The nanobody covered a patch of helices, loops and strand residues on an HTH arsR-type domain-containing protein from Actinomycetes, a surface mixing charged, aromatic and small side chains. Every structure and outcome here was computed, and none was measured.

Target: MVVDELTDEVVDHLFHALADATRRDIVRRCVREELSVSRLAEAYPMSFAAVQKHVAVLHRAGLVTKRRSGRQQLVRTDLDAVRRARQVLDELEATWRARVDRMARLLAHDDADPAADDPAADDRGRGGNR

Starting nanobody: EVQLVESGGGVVQPGRSLRLSCAASGFAISSHALHWVRQAPGKGLEWIGNIVDGGVTLYNPSLKSLVTISRDDSTNTLYLQMNSLRAEDTAIYYCARRSFYDHDSDSHLTEYWGKGTLVTVSS

Computed backbone of the complex, before any changes:
């Protein structure tokens, strides 16, 4: 198994594609069923070409797949790409949590107010633990 | 024959609420995307929002806090709930359905419209 890290370019495409309400709606609608571009276009107040552009942005980002069936292109959401976007956000949260935990440990070792190196005036034990 | 008939318009005071209806015949509204659109005097058409098969809605962002679209599949009726009405909400309100071929340009689009219902928001 290859554990590939998402490149900055791939991440940029994912979040760019999701930064539009119409594209998010298309992604949601195509999770459980394949929909043709024509069927999608019936729902939006825009031209067929405009909907095709939205689908192309989603496809380039890997958020949807396209399958030809006769004269139609059928669009389906690729949940692996959605999970990759979630993974990016999860990694940001994990980095923040680790930083908070490190700060908490530093504050515990440096528990006197302004004078961290002068606990002698008040030799009370550290009541706090981790 | 596909038909859409709006009703429920009239004169209403600012700040009040109003619910419009669109009775559909010739097709099941549960199977198609349906739209609400309005046209204020001297203005172009303004899209309000839709409801698609499965009941999911999408709204014009500028109107999202003021409107709710719903439907009743058993009566084949589409609804538009409007709240906190203002004078600028005075318009003819239409419900509409679009049909579209996969490979066609917009010139091959067929749209079904009702005749509209007038809402006047006035003191």
């Amino acid at each position: 198994m290859v554990v590939d890290e998402l490149t900055d370019e791939v991440v940029d495409h994912l979040f760019h594609a999701l930064a539009d309400a119409t594209r998010r709606d298309i992604v949601r609608r195509c999770v459980r069923e394949e929909l043709s571009v024509s069927r999608l276009a019936e729902a939006y107040p825009m031209s067929f070409a405009a909907v095709q552009k939205h689908v192309a942005v989603l496809h380039r980002a890997g958020l949807v797949t396209k399958r030809r069936s006769g004269r139609q292109q059928l669009v389906r959401t690729d949940l692996d790409a959605v999970r990759r976007a979630r993974q990016v956000l999860d990694e940001l949260e994990a980095t923040w949590r680790a930083r908070v935990d490190r700060m908490a440990r530093l504050l515990a070792h440096d528990d006197a107010d302004p004078a961290a190196d002068d606990p002698a005036a008040d030799d009370r034990g550290r009541g706090g633990n981790r | 024959e596909v038909q859409l008939v709006e009703s429920g318009g009239g004169v209403v005071q600012p700040g009040r609420s109003l619910r419009l209806s669109c009775a559909a015949s010739g097709f099941a509204i549960s199977s198609h995307a349906l739209h609400w659109v309005r046209q204020a005097p001297g203005k172009g058409l303004e899209w309000i929002g839709n409801i698609v098969d499965g009941g999911v809605t999408l709204y014009n962002p500028s109107l999202k806090s003021l409107v709710t679209i719903s439907r009743d599949d058993s009566t084949n009726t589409l609804y538009l709930q409007m709240n906190s009405l203002r004078a600028e909400d005075t318009a003819i309100y239409y419900c509409a359905r679009r049909s579209f071929y996969d490979h066609d340009s917009d010139s091959h689009l067929t749209e079904y419209w009702g005749k509209g219902t007038l809402v006047t928001v006035s003191s």

Numbering runs sequentially along each chain, not by an antibody scheme. Each variant was built on the best design so far, called the parent sequence, and all replacements were in the binder.

## Variant 1

In CDR3, His103 to Asp came with Ser107 to Pro. His103 had grazed target Arg71, while Ser107 had no lasting contact. The pair left the predicted hold tighter than at the start and was kept. Asp103 formed a salt bridge with target Arg71, and Pro107 rested against target Phe48, so either charge pairing or nonpolar packing may have helped.

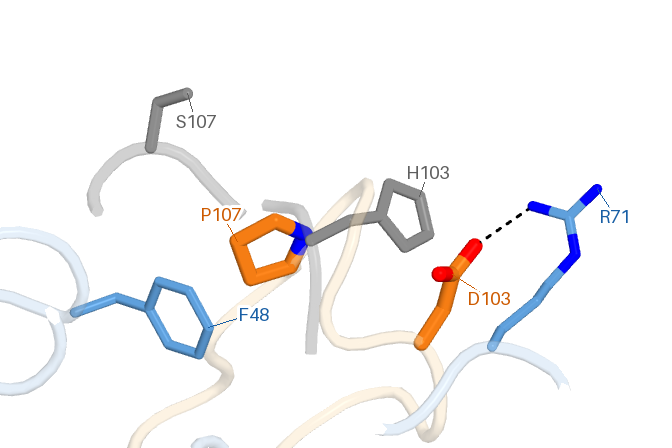
His103 to Asp and Ser107 to Pro by target Phe48 and Arg71, with old side chains gray, new ones orange and target residues blue. In every panel, a dashed line is a polar contact in that particular model; only those that persist from model to model count as bonds in the text.

## Variant 2

Leu58 to Asn, in CDR2, accompanied Phe100 to Tyr, in CDR3. Leu58 had leaned on target Tyr44, and Phe100 on target Ser38, Ala41, Glu42 and Phe48. This mutant was predicted to bind less avidly than the parent sequence. No reliable pose emerged to explain why.

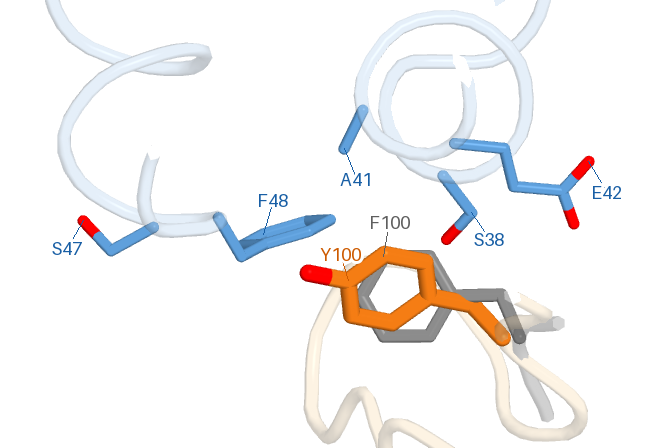
Phe100 to Tyr among target Ser38, Ala41, Glu42 and Phe48.

## Variant 3

Asn50 to Leu was paired with Pro107 to Ile. Asn50, in CDR2, had hydrogen-bonded to the backbone of target Ala43, and Pro107 had touched target Phe48. One would have expected this variant to bind far more weakly than the parent sequence. Its placement was uncertain. Leucine's side chain cannot hydrogen-bond, a plausible cost, but neither replacement was isolated.

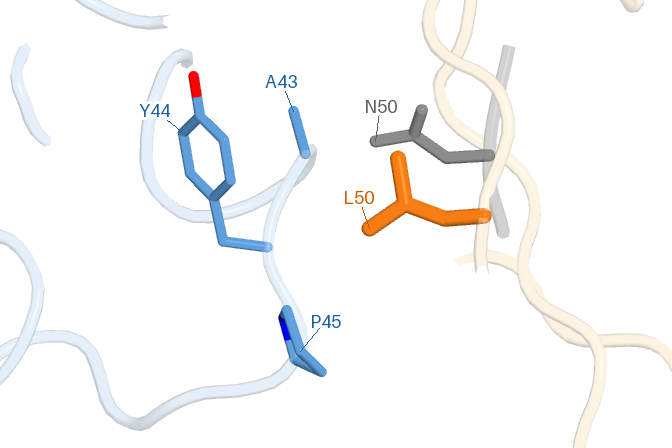
Asn50 to Leu near target Ala43, Tyr44 and Pro45.

## Variant 4

Phe100 to Tyr was made alone. Besides its packing, Phe100 had bonded through its backbone to target Glu42. My guess from the modelling was that this strengthened binding, and it entered the parent sequence. Tyr100 kept those contacts and added a hydrogen bond to the backbone of target Phe48, presumably through its hydroxyl, although binder Ser31 lost its bond to target Arg39. That pointed to Leu58 to Asn as the liability in variant 2.

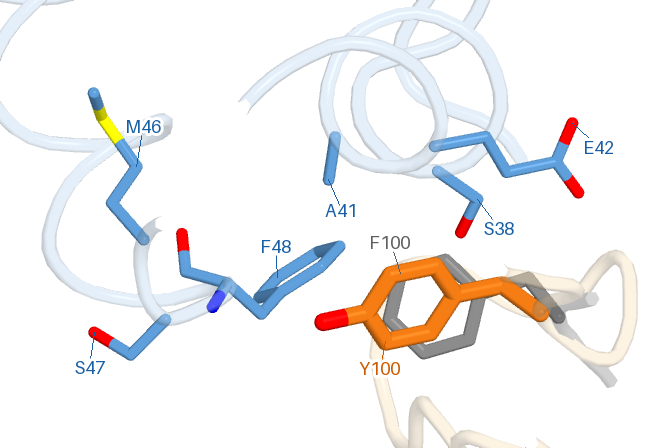
Phe100 to Tyr beside target Ser38, Ala41, Glu42 and Phe48.

## Variant 5

Val56 to Tyr, in CDR2, joined Ser105 to Asp, in CDR3. Val56 had lacked a stable partner, and Ser105 had brushed target Arg71. Once both were made, the modelled interaction was strengthened, and both were carried forward. Tyr56 lay against target Arg28, while Asp105 formed a salt bridge with target Arg68 and touched Arg71. Aromatic rings and carboxylates both suit arginine, so either could have contributed. Among other shifts, binder Ser31 regained its bond.

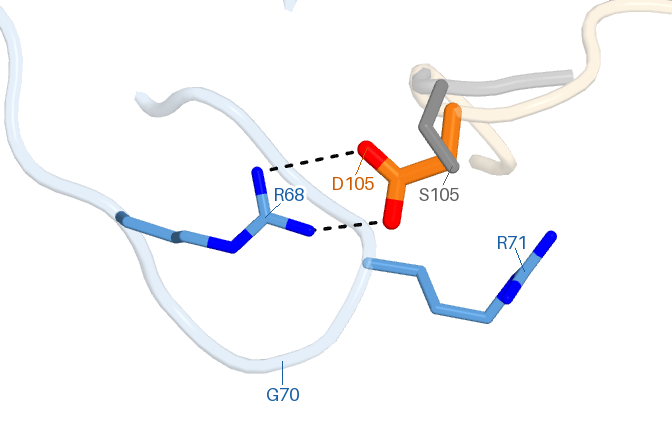
Ser105 to Asp near target Arg68, Gly70 and Arg71.

## Variant 6

Gly54 to Asp, in CDR2, came with Ser99 to Arg, in CDR3. Gly54 had made no persistent contact, and Ser99 had skimmed target Glu42. These replacements left the computed hold tighter and became part of the parent sequence. Asp54 formed a salt bridge with target Arg28, whereas Arg99 stayed marginal. The bridge offered a possible explanation, untested by itself.

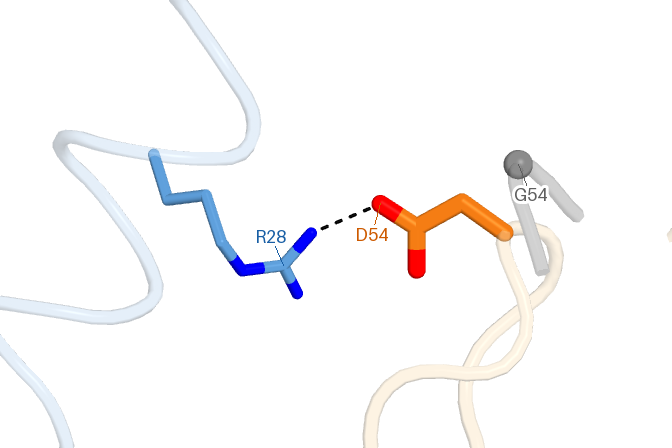
Gly54 to Asp beside target Arg28.

## Variant 7

Arg98 to Leu and Asp102 to Leu both altered CDR3. Arg98 had pressed on target Glu42 and hydrogen-bonded to the backbone of target Tyr44 and Met46. Asp102 had bonded to target Ser36 and touched Gln72. The mutant was predicted to bind far less avidly than the parent sequence. It had no dependable pose, but neither leucine could have supplied the old side-chain hydrogen bonds.

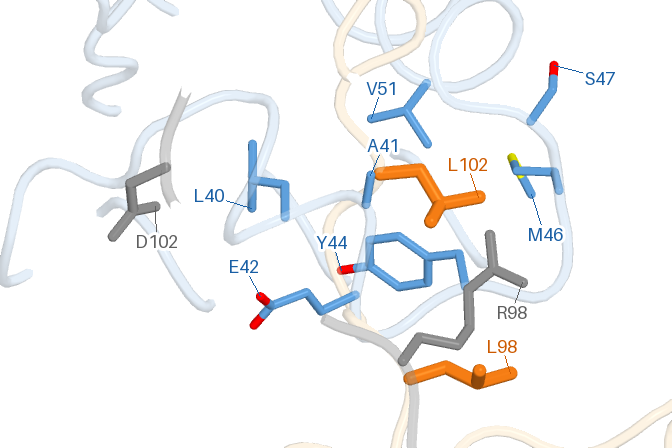
Arg98 to Leu and Asp102 to Leu, overlaid on the parent pose by target Glu42, Tyr44 and Met46.

## Variant 8

Asp54 to Trp was combined with Leu58 to Arg. Asp54 had paired with target Arg28, and Leu58 had nestled against target Asp25 and Tyr44. One would have expected much weaker binding than with the parent sequence. Trp54 lay on target Arg29, which binder Val52 no longer touched, while Arg58 bonded to target Thr22 and still met Tyr44. These contacts apparently could not offset losing the salt bridge, the leucine or both.

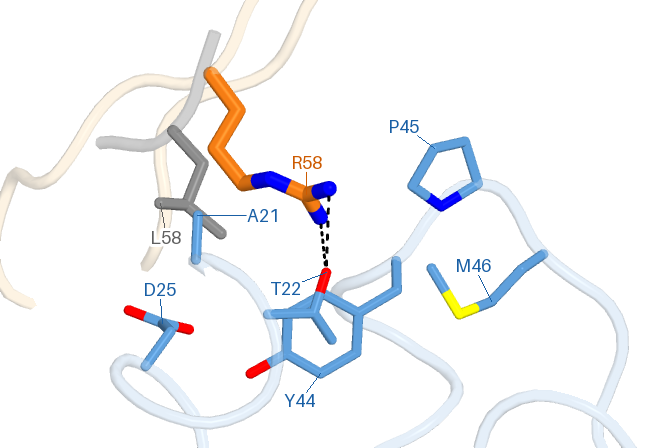
Leu58 to Arg near target Thr22, Asp25 and Tyr44.

## Variant 9

Arg98 to Met and Asp102 to Thr replaced the residues bonded to the target's Tyr44 and Met46 backbone and to its Ser36, respectively. My guess from the predictions was that they greatly weakened binding. The pose was unresolved, though methionine, for all its length, lacks arginine's hydrogen-bond donors.

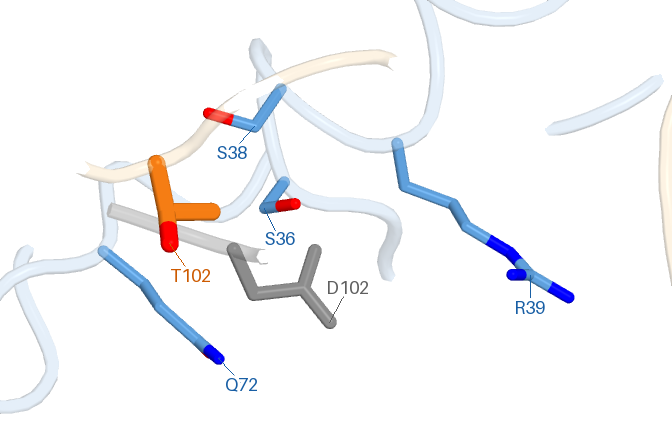
Asp102 to Thr, overlaid on the parent pose by target Ser36 and Gln72.

## Variant 10

Ser31 to Tyr, in CDR1, accompanied Asp102 to Glu. Ser31 had bonded through its backbone to target Arg39, and Asp102 had met target Ser36 and Gln72. Once these were made, the predicted interaction was roughly preserved, and the parent sequence stayed. Tyr31 retained the backbone bond, which needs no particular side chain. Glu102 touched target Arg39 and bonded to Gln72 instead of Ser36, perhaps an even trade. Binder Arg99 also gained a salt bridge with target Glu42.

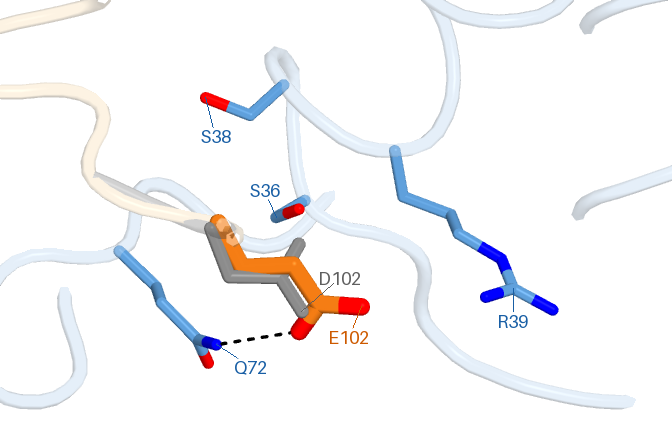
Asp102 to Glu among target Ser36, Arg39 and Gln72.

## Variant 11

Tyr100 to Lys came with Pro107 to Met. Both old residues had contacted target Phe48, and Tyr100 had also covered target Ser38 and Ala41. The pair left the predicted hold far looser than that of the parent sequence. No trustworthy pose resulted, but a flexible, charged lysine seemed a poor substitute for a ring on this patch.

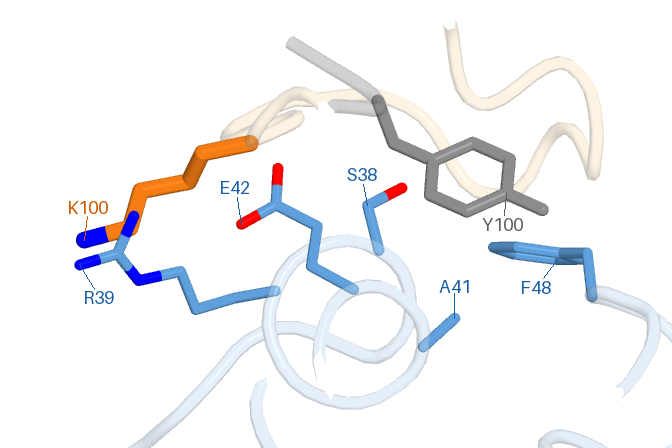
Tyr100 to Lys, overlaid on the parent pose by target Ser38, Ala41 and Phe48.

## Variant 12

Arg98 to Met alone removed the side chain bonded to the backbone of target Tyr44 and Met46. The mutant was predicted to bind much less avidly than the parent sequence. Its contacts could not be assigned, but this single replacement sufficed for a large loss, probably because the target's backbone carbonyls needed arginine's donors.

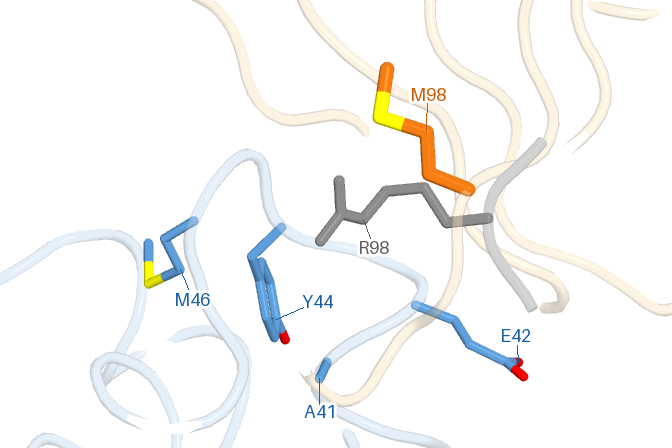
Arg98 to Met, overlaid on the parent pose by target Glu42, Tyr44 and Met46.

## Variant 13

Asp54 to Ser and Arg98 to Phe changed the partners of target Arg28 and of the target's Tyr44 and Met46 backbone. One would have expected this variant to bind far more weakly than the parent sequence. Ser54 found no regular partner, Phe98 hardly reached target Glu42, and binder His35 came away from target Tyr44. Both lost polar interactions may have mattered.

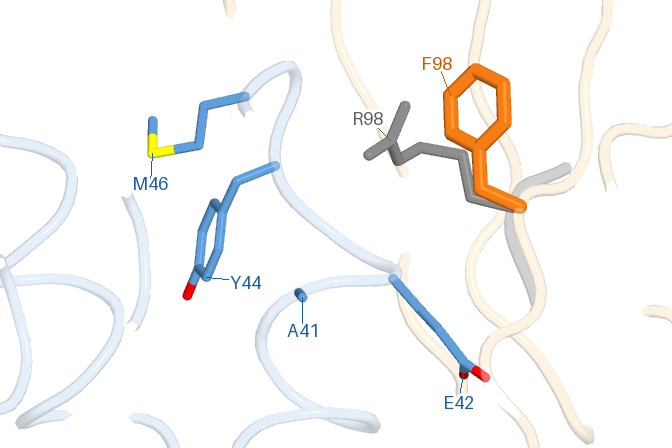
Arg98 to Phe near target Glu42, Tyr44 and Met46.

## Variant 14

In CDR3, Asp104 to Trp joined Pro107 to Ala. Asp104 had hydrogen-bonded to the target backbone at Val37, Ser38, Arg71 and Gln73, while Pro107 had sat against target Phe48. My guess from the modelling was that the pair weakened binding. Trp104 merely leaned on target Arg71, Ala107 made no lasting contact, and binder Asp102 and Asp105 lost their bonds. The bulky indole may have disturbed the loop, though losing proline could also have contributed.

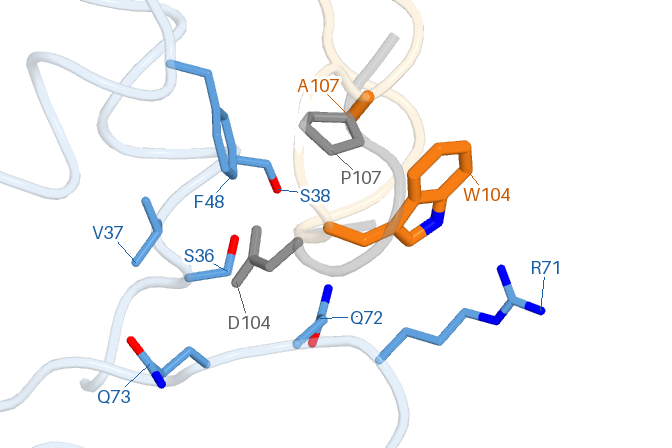
Asp104 to Trp and Pro107 to Ala by target Val37, Ser38, Phe48 and Arg71.

## Variant 15

Arg99 to Tyr and Tyr101 to Lys changed CDR3 residues that had only grazed target Glu42. Once they were made, the computed interaction remained about as in the parent sequence, and neither was kept. Tyr99 brushed target Glu42 and Lys101 target Ser38, suggesting peripheral, tolerant positions.

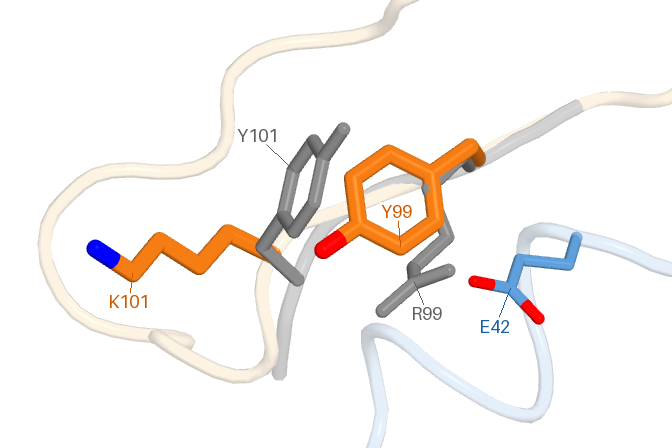
Arg99 to Tyr and Tyr101 to Lys near target Glu42.

## Variant 16

Tyr100 to Ile and Pro107 to Tyr again altered residues lying against target Phe48. They left the predicted hold looser than that of the parent sequence. Both new residues kept the old contacts, but binder Asp102 lost its bond to target Ser36, and binder Asp104 let go of target Val37. The new shapes may have shifted CDR3.

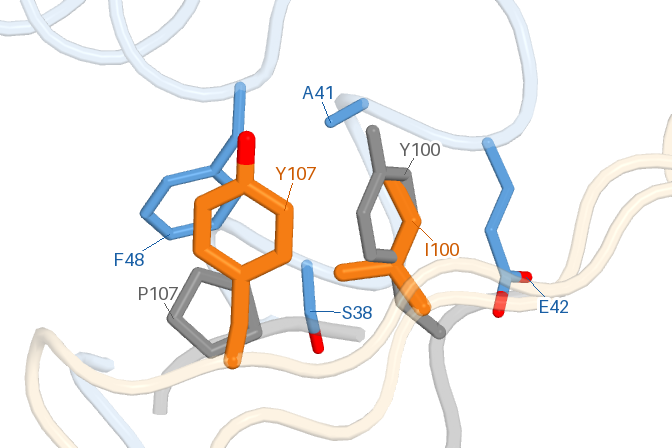
Tyr100 to Ile and Pro107 to Tyr among target Ser38, Ala41, Glu42 and Phe48.

## Variant 17

Tyr56 to Trp accompanied Tyr101 to His. Tyr56 had rested on target Arg28, and Tyr101 had skimmed target Glu42. The mutant was predicted to bind much as the parent sequence did and was not adopted. Trp56 still covered target Arg28, suggesting that either ring served. The backbone of His101 bonded to target Ser38, while binder Asp102 lost its bond to target Ser36.

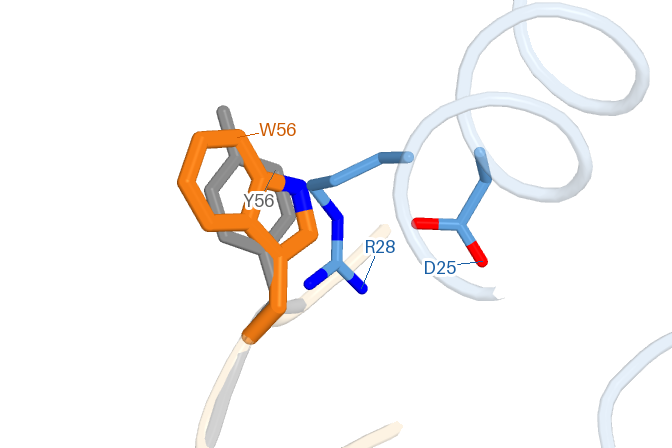
Tyr56 to Trp beside target Asp25 and Arg28.

## What the predictions favored

The best design was variant 6, which also carried the replacements from variants 1, 4 and 5. It was predicted to bind far better than the start, with a confidently modelled interface.

Final nanobody: EVQLVESGGGVVQPGRSLRLSCAASGFAISSHALHWVRQAPGKGLEWIGNIVDDGYTLYNPSLKSLVTISRDDSTNTLYLQMNSLRAEDTAIYYCARRRYYDDDDDPHLTEYWGKGTLVTVSS

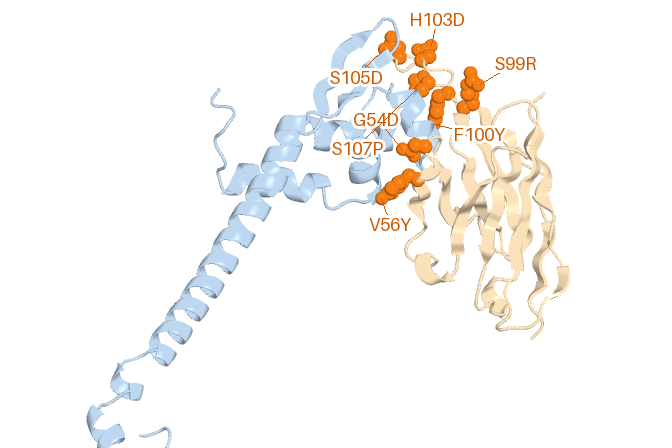
The final complex, with the target pale blue, the binder pale orange and side chains differing from the start as orange spheres.

The predictions favored a binder that satisfied the target's exposed backbone, most clearly through Arg98 and probably through Asn50 and Asp104. They also favored aspartates at binder positions 54, 103 and 105, facing target Arg28, Arg71 and Arg68 respectively, although none was tested alone. For packing, the preferred binder had Tyr100 and Pro107 against target Phe48, Leu58 against target Tyr44, and an aromatic ring at position 56.

Binder positions 31, 99 and 101 appeared tolerant, and 102 accepted glutamate. The changes to avoid were nonpolar side chains at 98 and, judging from paired replacements, leucine at 50, polar or charged residues at 58, bulk at 104, and loss of the acid at 54, the aromatic ring at 100 or the proline at 107.